Mutating a nanobody against a Micrococcaceae SPOR domain protein

The surface this nanobody covered on its target, a SPOR domain-containing protein from Micrococcaceae, took in the extended N-terminal segment, a helix, several strands and a loop near the C-terminus. All structures and outcomes here were computed rather than measured, so real binding may differ.

Target: MKAYSTQTERAYDSWEDLVAEEANGYGVVVMMQAESLKSGRPQTYSRLIGPFDDQKKARNKAAAVRRAWKRAKDRDPRIKLLGVSVEPIWPDLRFGTRD

Starting nanobody: DVQLVESGGGLVQPGGSLRLSCAASESISIILTMAWYRQGPGEQRELVAVIPSGGMTIYADSVKGRFTISRDNAKNMVYLLMSNLRPEDTAVYYCNRFLGLPWGQGTQVTVSS

Structure prediction before any mutation:
């Protein structure tokens, strides 16, 4: 067996099988940085795009976001792209909630 | 792109312990799934442990019960506590986002008497 989830206490033959069973698809997280209007310090902001029901669709969207960023001529130059990440959407995600 | 730097590797005897650290160069979103990978001599890189943002942890079966992944989101750190190390754990260990590229230099762990 190749992967074990501590939350479900299940073993899987592959990491892909684990993700397919325990995650609710994929999202694309876009991470940006801009100067805070209050503090003047850099602050990180995130945007989630999705969901996508398979990893390839999410990867294609992530690539499209990166291309659009590179081609944008009228974007605010003070905003910096830190990265674009494909992320499984886990069923017990804690977006500001307890455990 | 966010830079990730691995450290804490070294030479250790079988049955020993090490703690690996992964430092992010910038604040990263706490919703990212972070992971440790390893690559042994002449082997393909393999996934070792995964930590989603919500405290759930996932392990390769070969390290279950011996390795513990954790994260400190306030410090932008990810850790891998390795105990009861075996010679087959000898590898370069890499920290990354679960589905991410590119790879850093990694940190060498060598388990040998």
């Amino acid at each position: 067996m190749k992967a074990y989830s501590t939350q479900t206490e299940r073993a899987y033959d592959s990491w892909e099988d684990l993700v397919a069973e325990e995650a609710n698809g994929y999202g694309v997280v876009v991470m940006m940085q801009a100067e805070s209007l209050k503090s003047g310090r850099p602050q990180t902001y995130s945007r989630l795009i999705g969901p996508f029901d398979d990893q390839k669709k999410a990867r294609n969207k992530a690539a499209a976001v990166r291309r659009a960023w590179k081609r944008a001529k009228d974007r605010d130059p003070r905003i910096k792209l830190l990265g674009v990440s494909v992320e499984p959407i886990w069923p017990d995600l804690r977006f500001g909630t307890r455990d | 792109d966010v830079q990730l730097v691995e450290s804490g590797g070294g030479l250790v005897q079988p049955g020993g312990s090490l703690r690996l650290s992964c430092a992010a160069s910038e604040s990263i979103s706490i919703i990212l799934t972070m992971a440790w990978y390893r690559q042994g001599p002449g082997e393909q890189r393999e996934l070792v442990a995964v930590i989603p943002s919500g405290g759930m942890t996932i392990y390769a079966d070969s390290v279950k019960g011996r390795f513990t992944i954790s994260r400190d989101n306030a410090k932008n750190m990810v850790y891998l506590l390795m105990s009861n190390l075996r010679p087959e754990d000898t590898a370069v260990y890499y920290c990354n986002r679960f589905l991410g590229l590119p790879w850093g230099q990694g940190t060498q762990v060598t388990v040998s008497s």

Numbering runs sequentially along each chain, without an antibody scheme. Mutations are always in the binder, and each variant was built on the best design so far.

The M56->L/L99->I variant was predicted to engage the target far less strongly than the starting design. The binder's M56 in CDR2 had rested against target Q7 and W90, and its L99 in CDR3 against target V86. Both swaps kept hydrophobic character but changed shape, and no reliable complex emerged to show which mattered.

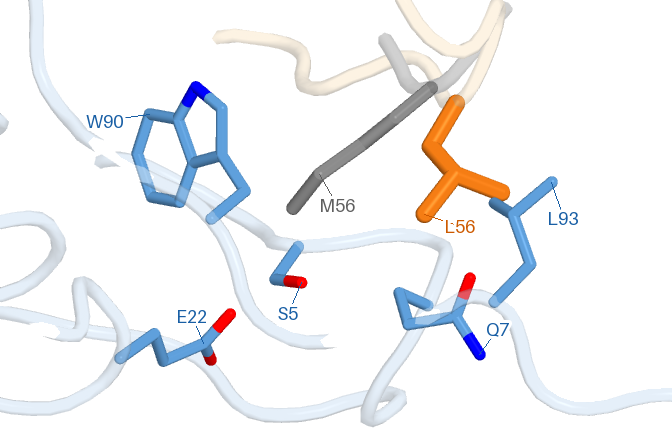
M56->L near target Q7 and W90, with the old side chain gray, the new one orange and target residues blue. These views use one predicted model apiece and draw its polar contacts as dashes; the text follows the consensus of the predictions, so the two can differ.

The binder with G54->A/Y59->D was expected to bind far less avidly than the start. In CDR2, G54 had no steady contact, while Y59 touched target T6 and shared a backbone hydrogen bond with target Y4. Aspartate may have suited that strand-like pairing poorly, but the variant could not be placed with confidence.

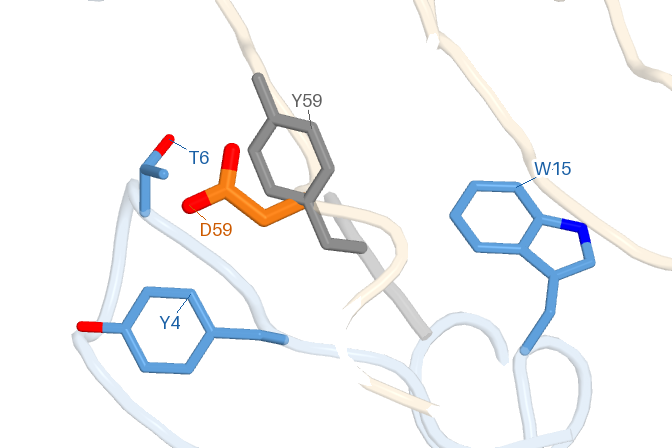
Y59->D beside target Y4, T6 and W15.

With T33->R/L99->H, the binder was predicted to bind far less avidly. Its T33 in CDR1 had hydrogen-bonded to target E87 and W90, and arginine might have been too long for that spot. Histidine also made the group facing target V86 more polar. Without a dependable pose, both explanations remained guesses.

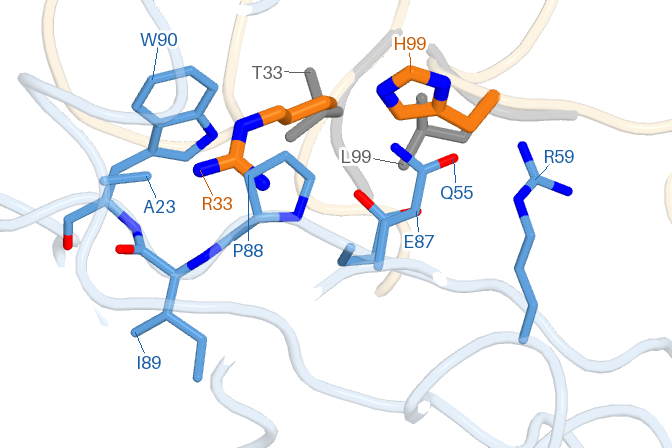
T33->R/L99->H laid onto the earlier pose, near target E87, P88 and W90.

Calculations indicated that S29->A/G54->F strongly disfavored complex formation. The binder's S29 in CDR1 had only grazed target M31 and S46, so the old contacts explained little, and the new pose was uncertain. Both replacements of binder G54 had fared badly, perhaps because the loop needed glycine's flexibility, though neither was tested alone.

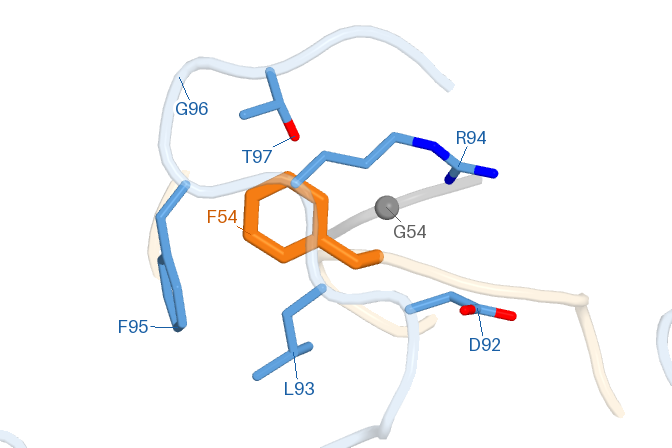
G54->F laid onto the earlier pose, beside target D92 through T97.

The P52->I/R97->S variant engaged the target far less strongly in the predictions, with no convincing pose. The binder's P52 in CDR2 had leaned on target W90, and its R97 in CDR3 had hydrogen-bonded to target S85. Isoleucine may have crowded the tryptophan, or serine may have fallen short of its partner.

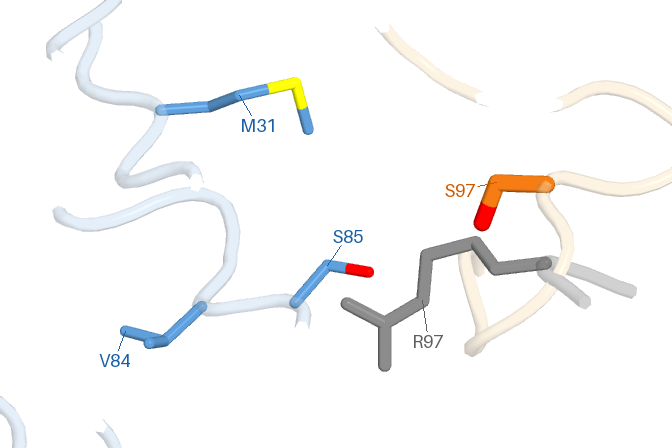
R97->S near target M31, V84 and S85.

The binder with M56->R/Y59->V was expected to bind more avidly than the start, and both mutations were carried forward. Binder R56 kept methionine's contacts with target Q7 and W90, reached P91 and formed salt bridges with E22 and D92. Arginine plausibly suited a site that offered packing for its stem and acids for its tip. Binder V59 preserved the backbone bond to target Y4 and now lay against that residue instead of T6.

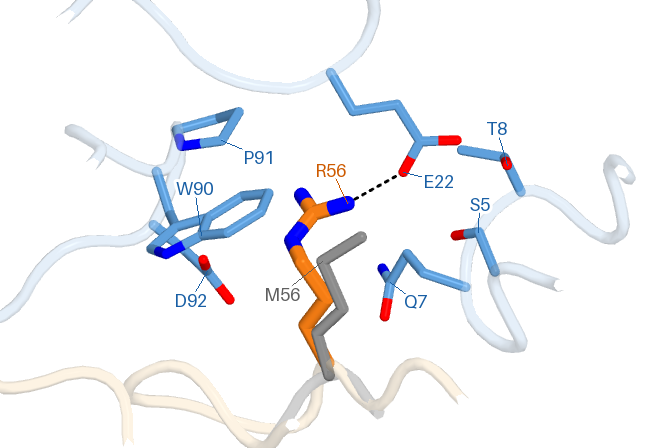
M56->R among target Q7, E22, W90, P91 and D92.

With P52->A/I58->G, the binder was predicted to bind more avidly again, and this became the best design so far. Binder A52 still met target W90. In the same loop, I58 had been nestled against target W15, L18 and W90, whereas G58 only brushed Y4, S5, T6 and W15. Lost packing does not explain a gain, but smaller residues may have let CDR2 settle more comfortably.

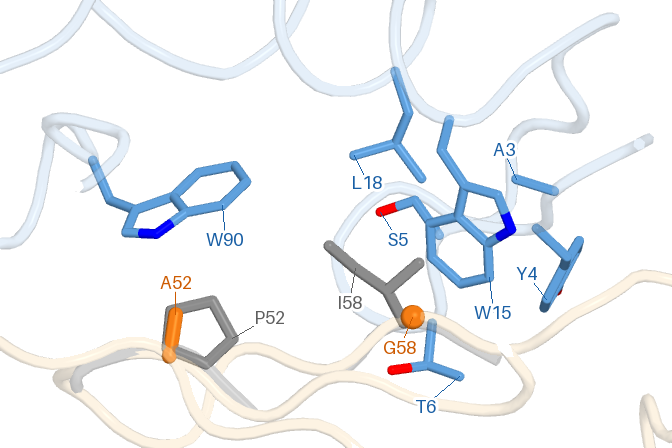
P52->A/I58->G near target Y4, S5, T6, W15, L18 and W90.

Calculations indicated that R56->Y/R97->L disfavored complex formation. Binder Y56 spread across target S5, Q7, W15, L18, E22 and W90 but could not form salt bridges. Binder L97 gave up target S85 and scarcely reached M31, and the whole pose shifted. Broader packing apparently did not make up for losing the arginines.

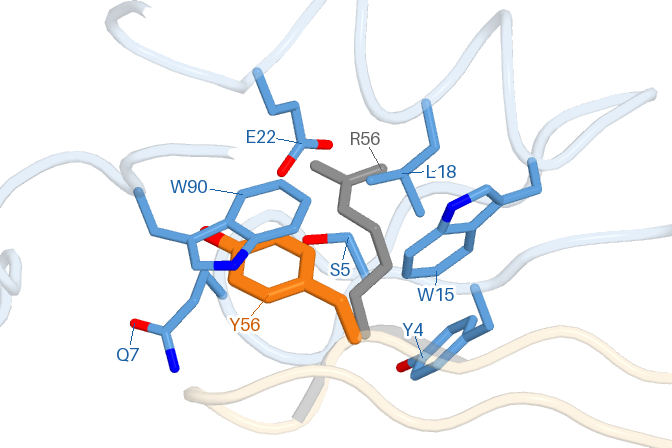
R56->Y near target W15, L18, E22 and W90, with the old binder laid onto the new pose.

The I31->M/S53->V variant was predicted to engage the target about as strongly as the best design so far, and was not kept. In CDR1, the methionine traded isoleucine's contacts with target V29, L93 and F95 for target M31, T44, Y45 and S46. In CDR2, valine firmed up a faint contact with target L93. The exchanges may simply have balanced.

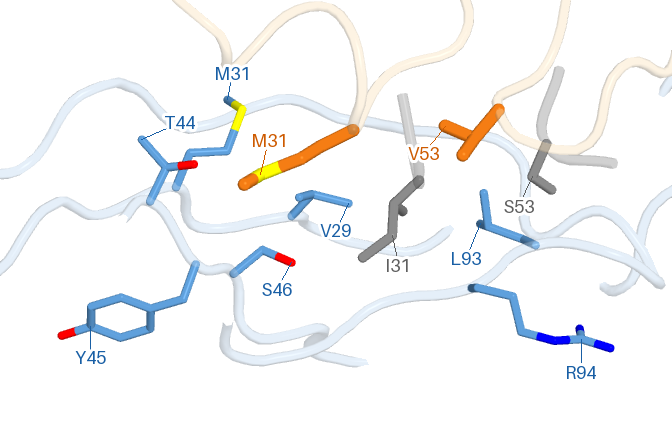
I31->M/S53->V near target V29, M31, T44, S46 and L93.

The binder with R56->G/G58->L was expected to bind far less avidly than the best design so far. Glycine removed the side chain that had bridged to target E22 and D92, while leucine put bulk back near target W15. Either could have hurt, and no trustworthy pose was found.

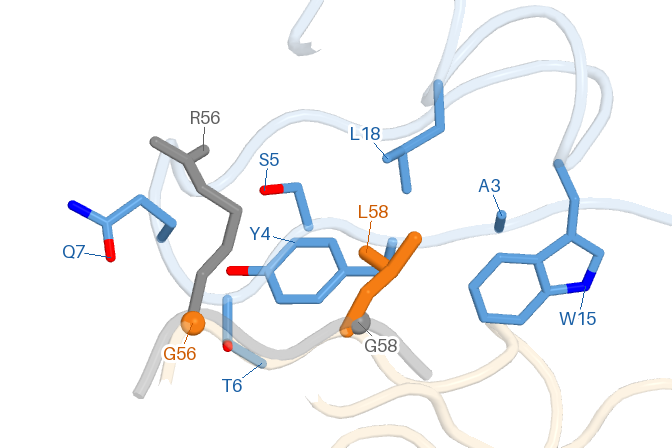
R56->G/G58->L laid onto the earlier pose, near target Q7, W15 and L18.

With T57->R/F98->L, the binder was predicted to bind less avidly. In CDR2, R57 retained the backbone bonds to target T6 but lost the one made by threonine's hydroxyl. In CDR3, L98 hardly reached target V19 and P88, where phenylalanine had sat snugly. Both original side chains seemed better matched to their sites.

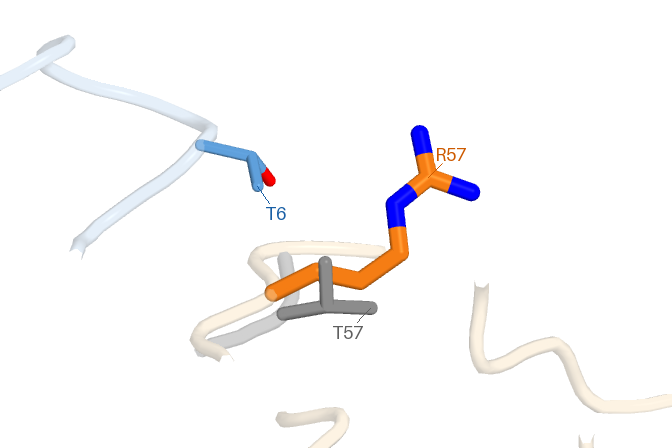
T57->R beside target T6.

Calculations indicated that I30->T/S53->I disfavored complex formation. The binder's I30 in CDR1 had touched target D99, whereas threonine made only glancing contacts, and binder I53 just skimmed target L93. The neighboring binder I31 also lost target V29 and L93, so looser CDR1 packing was a possible cause.

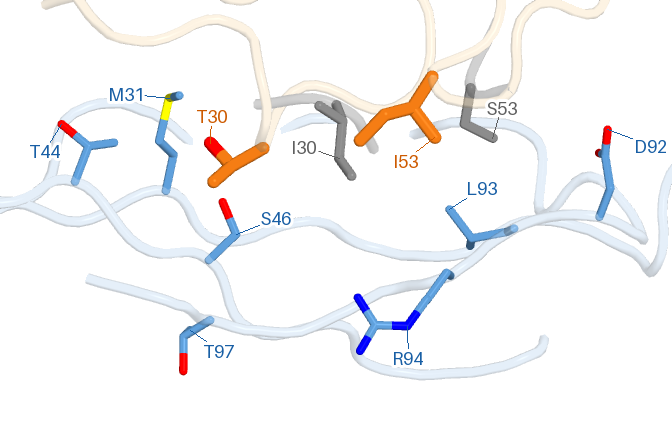
I30->T/S53->I near target M31, T44, S46 and L93.

The L32->I/V50->M variant engaged the target more strongly in the predictions and became the best design so far. Binder I32 in CDR1 kept leucine's partners, target V29, M31 and E87. The longer M50 in CDR2 reached target W90 as well as W15, a plausible fit for a flexible hydrophobic chain. Elsewhere, binder I31 gained target L48, F98 gained target W15, and R97 formed a salt bridge with target E87, although L99 lost target Q55. Neither mutation could be credited alone.

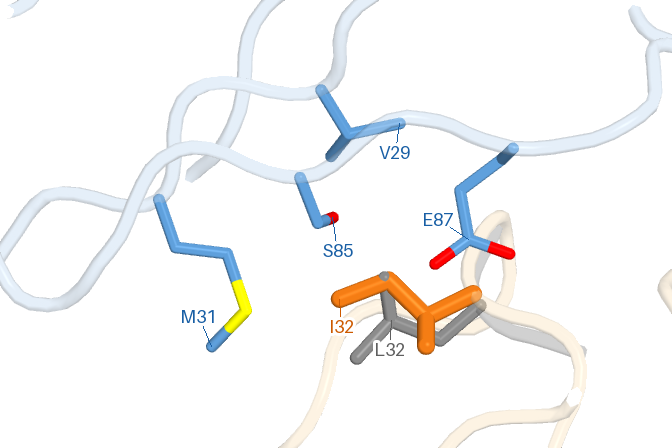
L32->I among target V29, M31, S85 and E87.

The binder with R56->K/G58->L was expected to bind far less avidly than the best design so far. Lysine kept the salt bridge to target E22 but lost P91, and leucine pressed against target S5, W15, L18 and W90. Meanwhile, binder F98 lost target W15 and binder L99 lost target P88. Bulk at position 58 may have unseated CDR3, though both leucine variants also lacked R56.

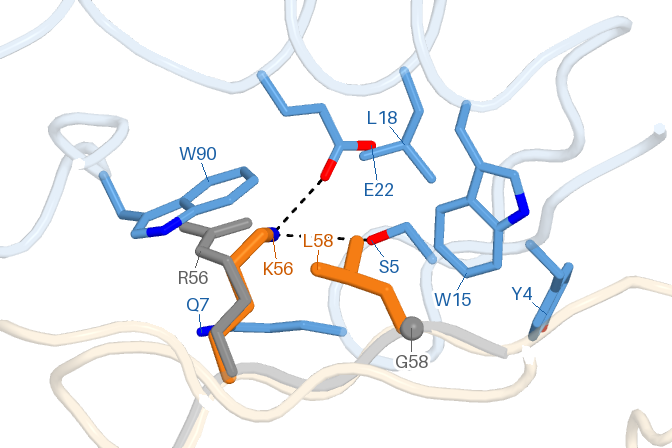
R56->K/G58->L near target S5, W15, L18, E22 and W90.

With S29->Y/R97->K, the binder was predicted to bind much as before, so the pair was not kept. Binder Y29 stayed against target M31 but lost serine's hydrogen bond to S46. Binder K97 hydrogen-bonded to target S85, gave up the E87 salt bridge and approached the like-charged R66. New contacts from binder I28 to target M31 and L82 may have offset these and other CDR1 losses.

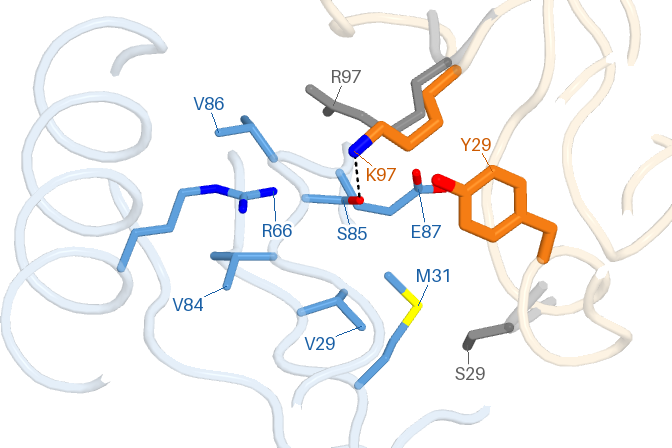
S29->Y/R97->K near target M31, R66, S85 and E87.

Calculations indicated that S29->A/R56->L disfavored complex formation. Alanine could not hydrogen-bond to target S46, and leucine kept target Q7 and W90 but lost P91 and the E22 salt bridge. CDR3 again let go of target W15 and P88, this time with binder G58 intact, so that loss did not require bulk at position 58.

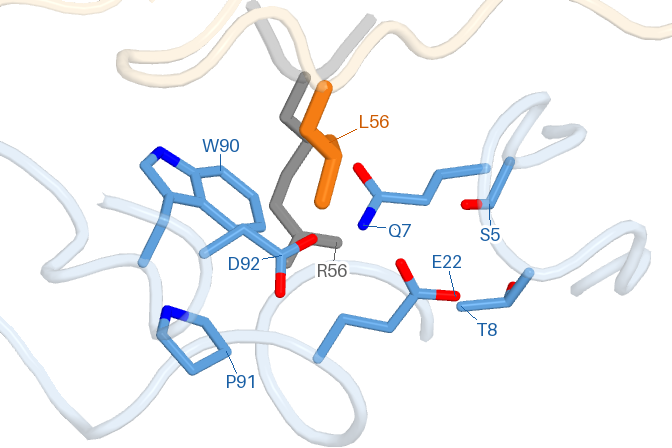
R56->L near target Q7, E22, W90 and P91.

The best design overall carried L32->I/V50->M/P52->A/M56->R/I58->G/Y59->V. It was predicted to bind far better than the start, with moderate confidence in the modelled interface.

Final nanobody: DVQLVESGGGLVQPGGSLRLSCAASESISIIITMAWYRQGPGEQRELVAMIASGGRTGVADSVKGRFTISRDNAKNMVYLLMSNLRPEDTAVYYCNRFLGLPWGQGTQVTVSS

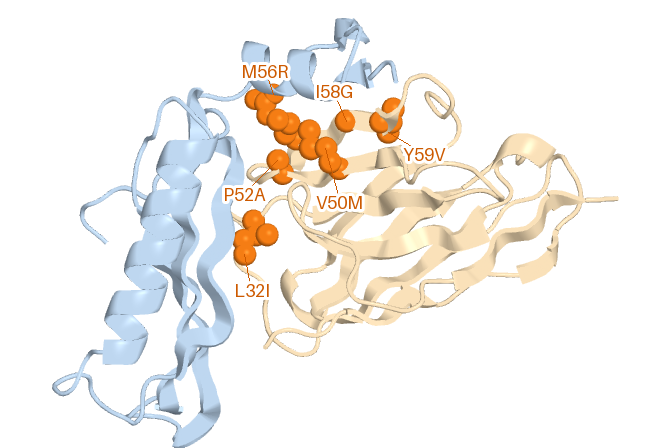
The final complex, with the target pale blue, the binder pale orange and side chains that differ from the start as orange spheres.

Bearing in mind that every mutation came in a pair, the predictions favored a binder that paired its backbone with target K2, Y4 and T6 through D61, V59 and T57, keeping a hydroxyl at 57. They favored hydrophobic cover for target W15 and W90, using methionine at binder position 50 and phenylalanine at 98, with small residues at 52 and 58. Binder I31 and I32 covered the patch around target V29 and M31, while L99 met target V86 and P88.

The favored polar contacts came from binder R56 to target E22, from T33 to target E87 and W90, and from a long basic side chain at 97 to target S85. The predictions argued against replacing binder R56, even with lysine, giving up G54, placing leucine at 58, or putting a short or uncharged residue at 97.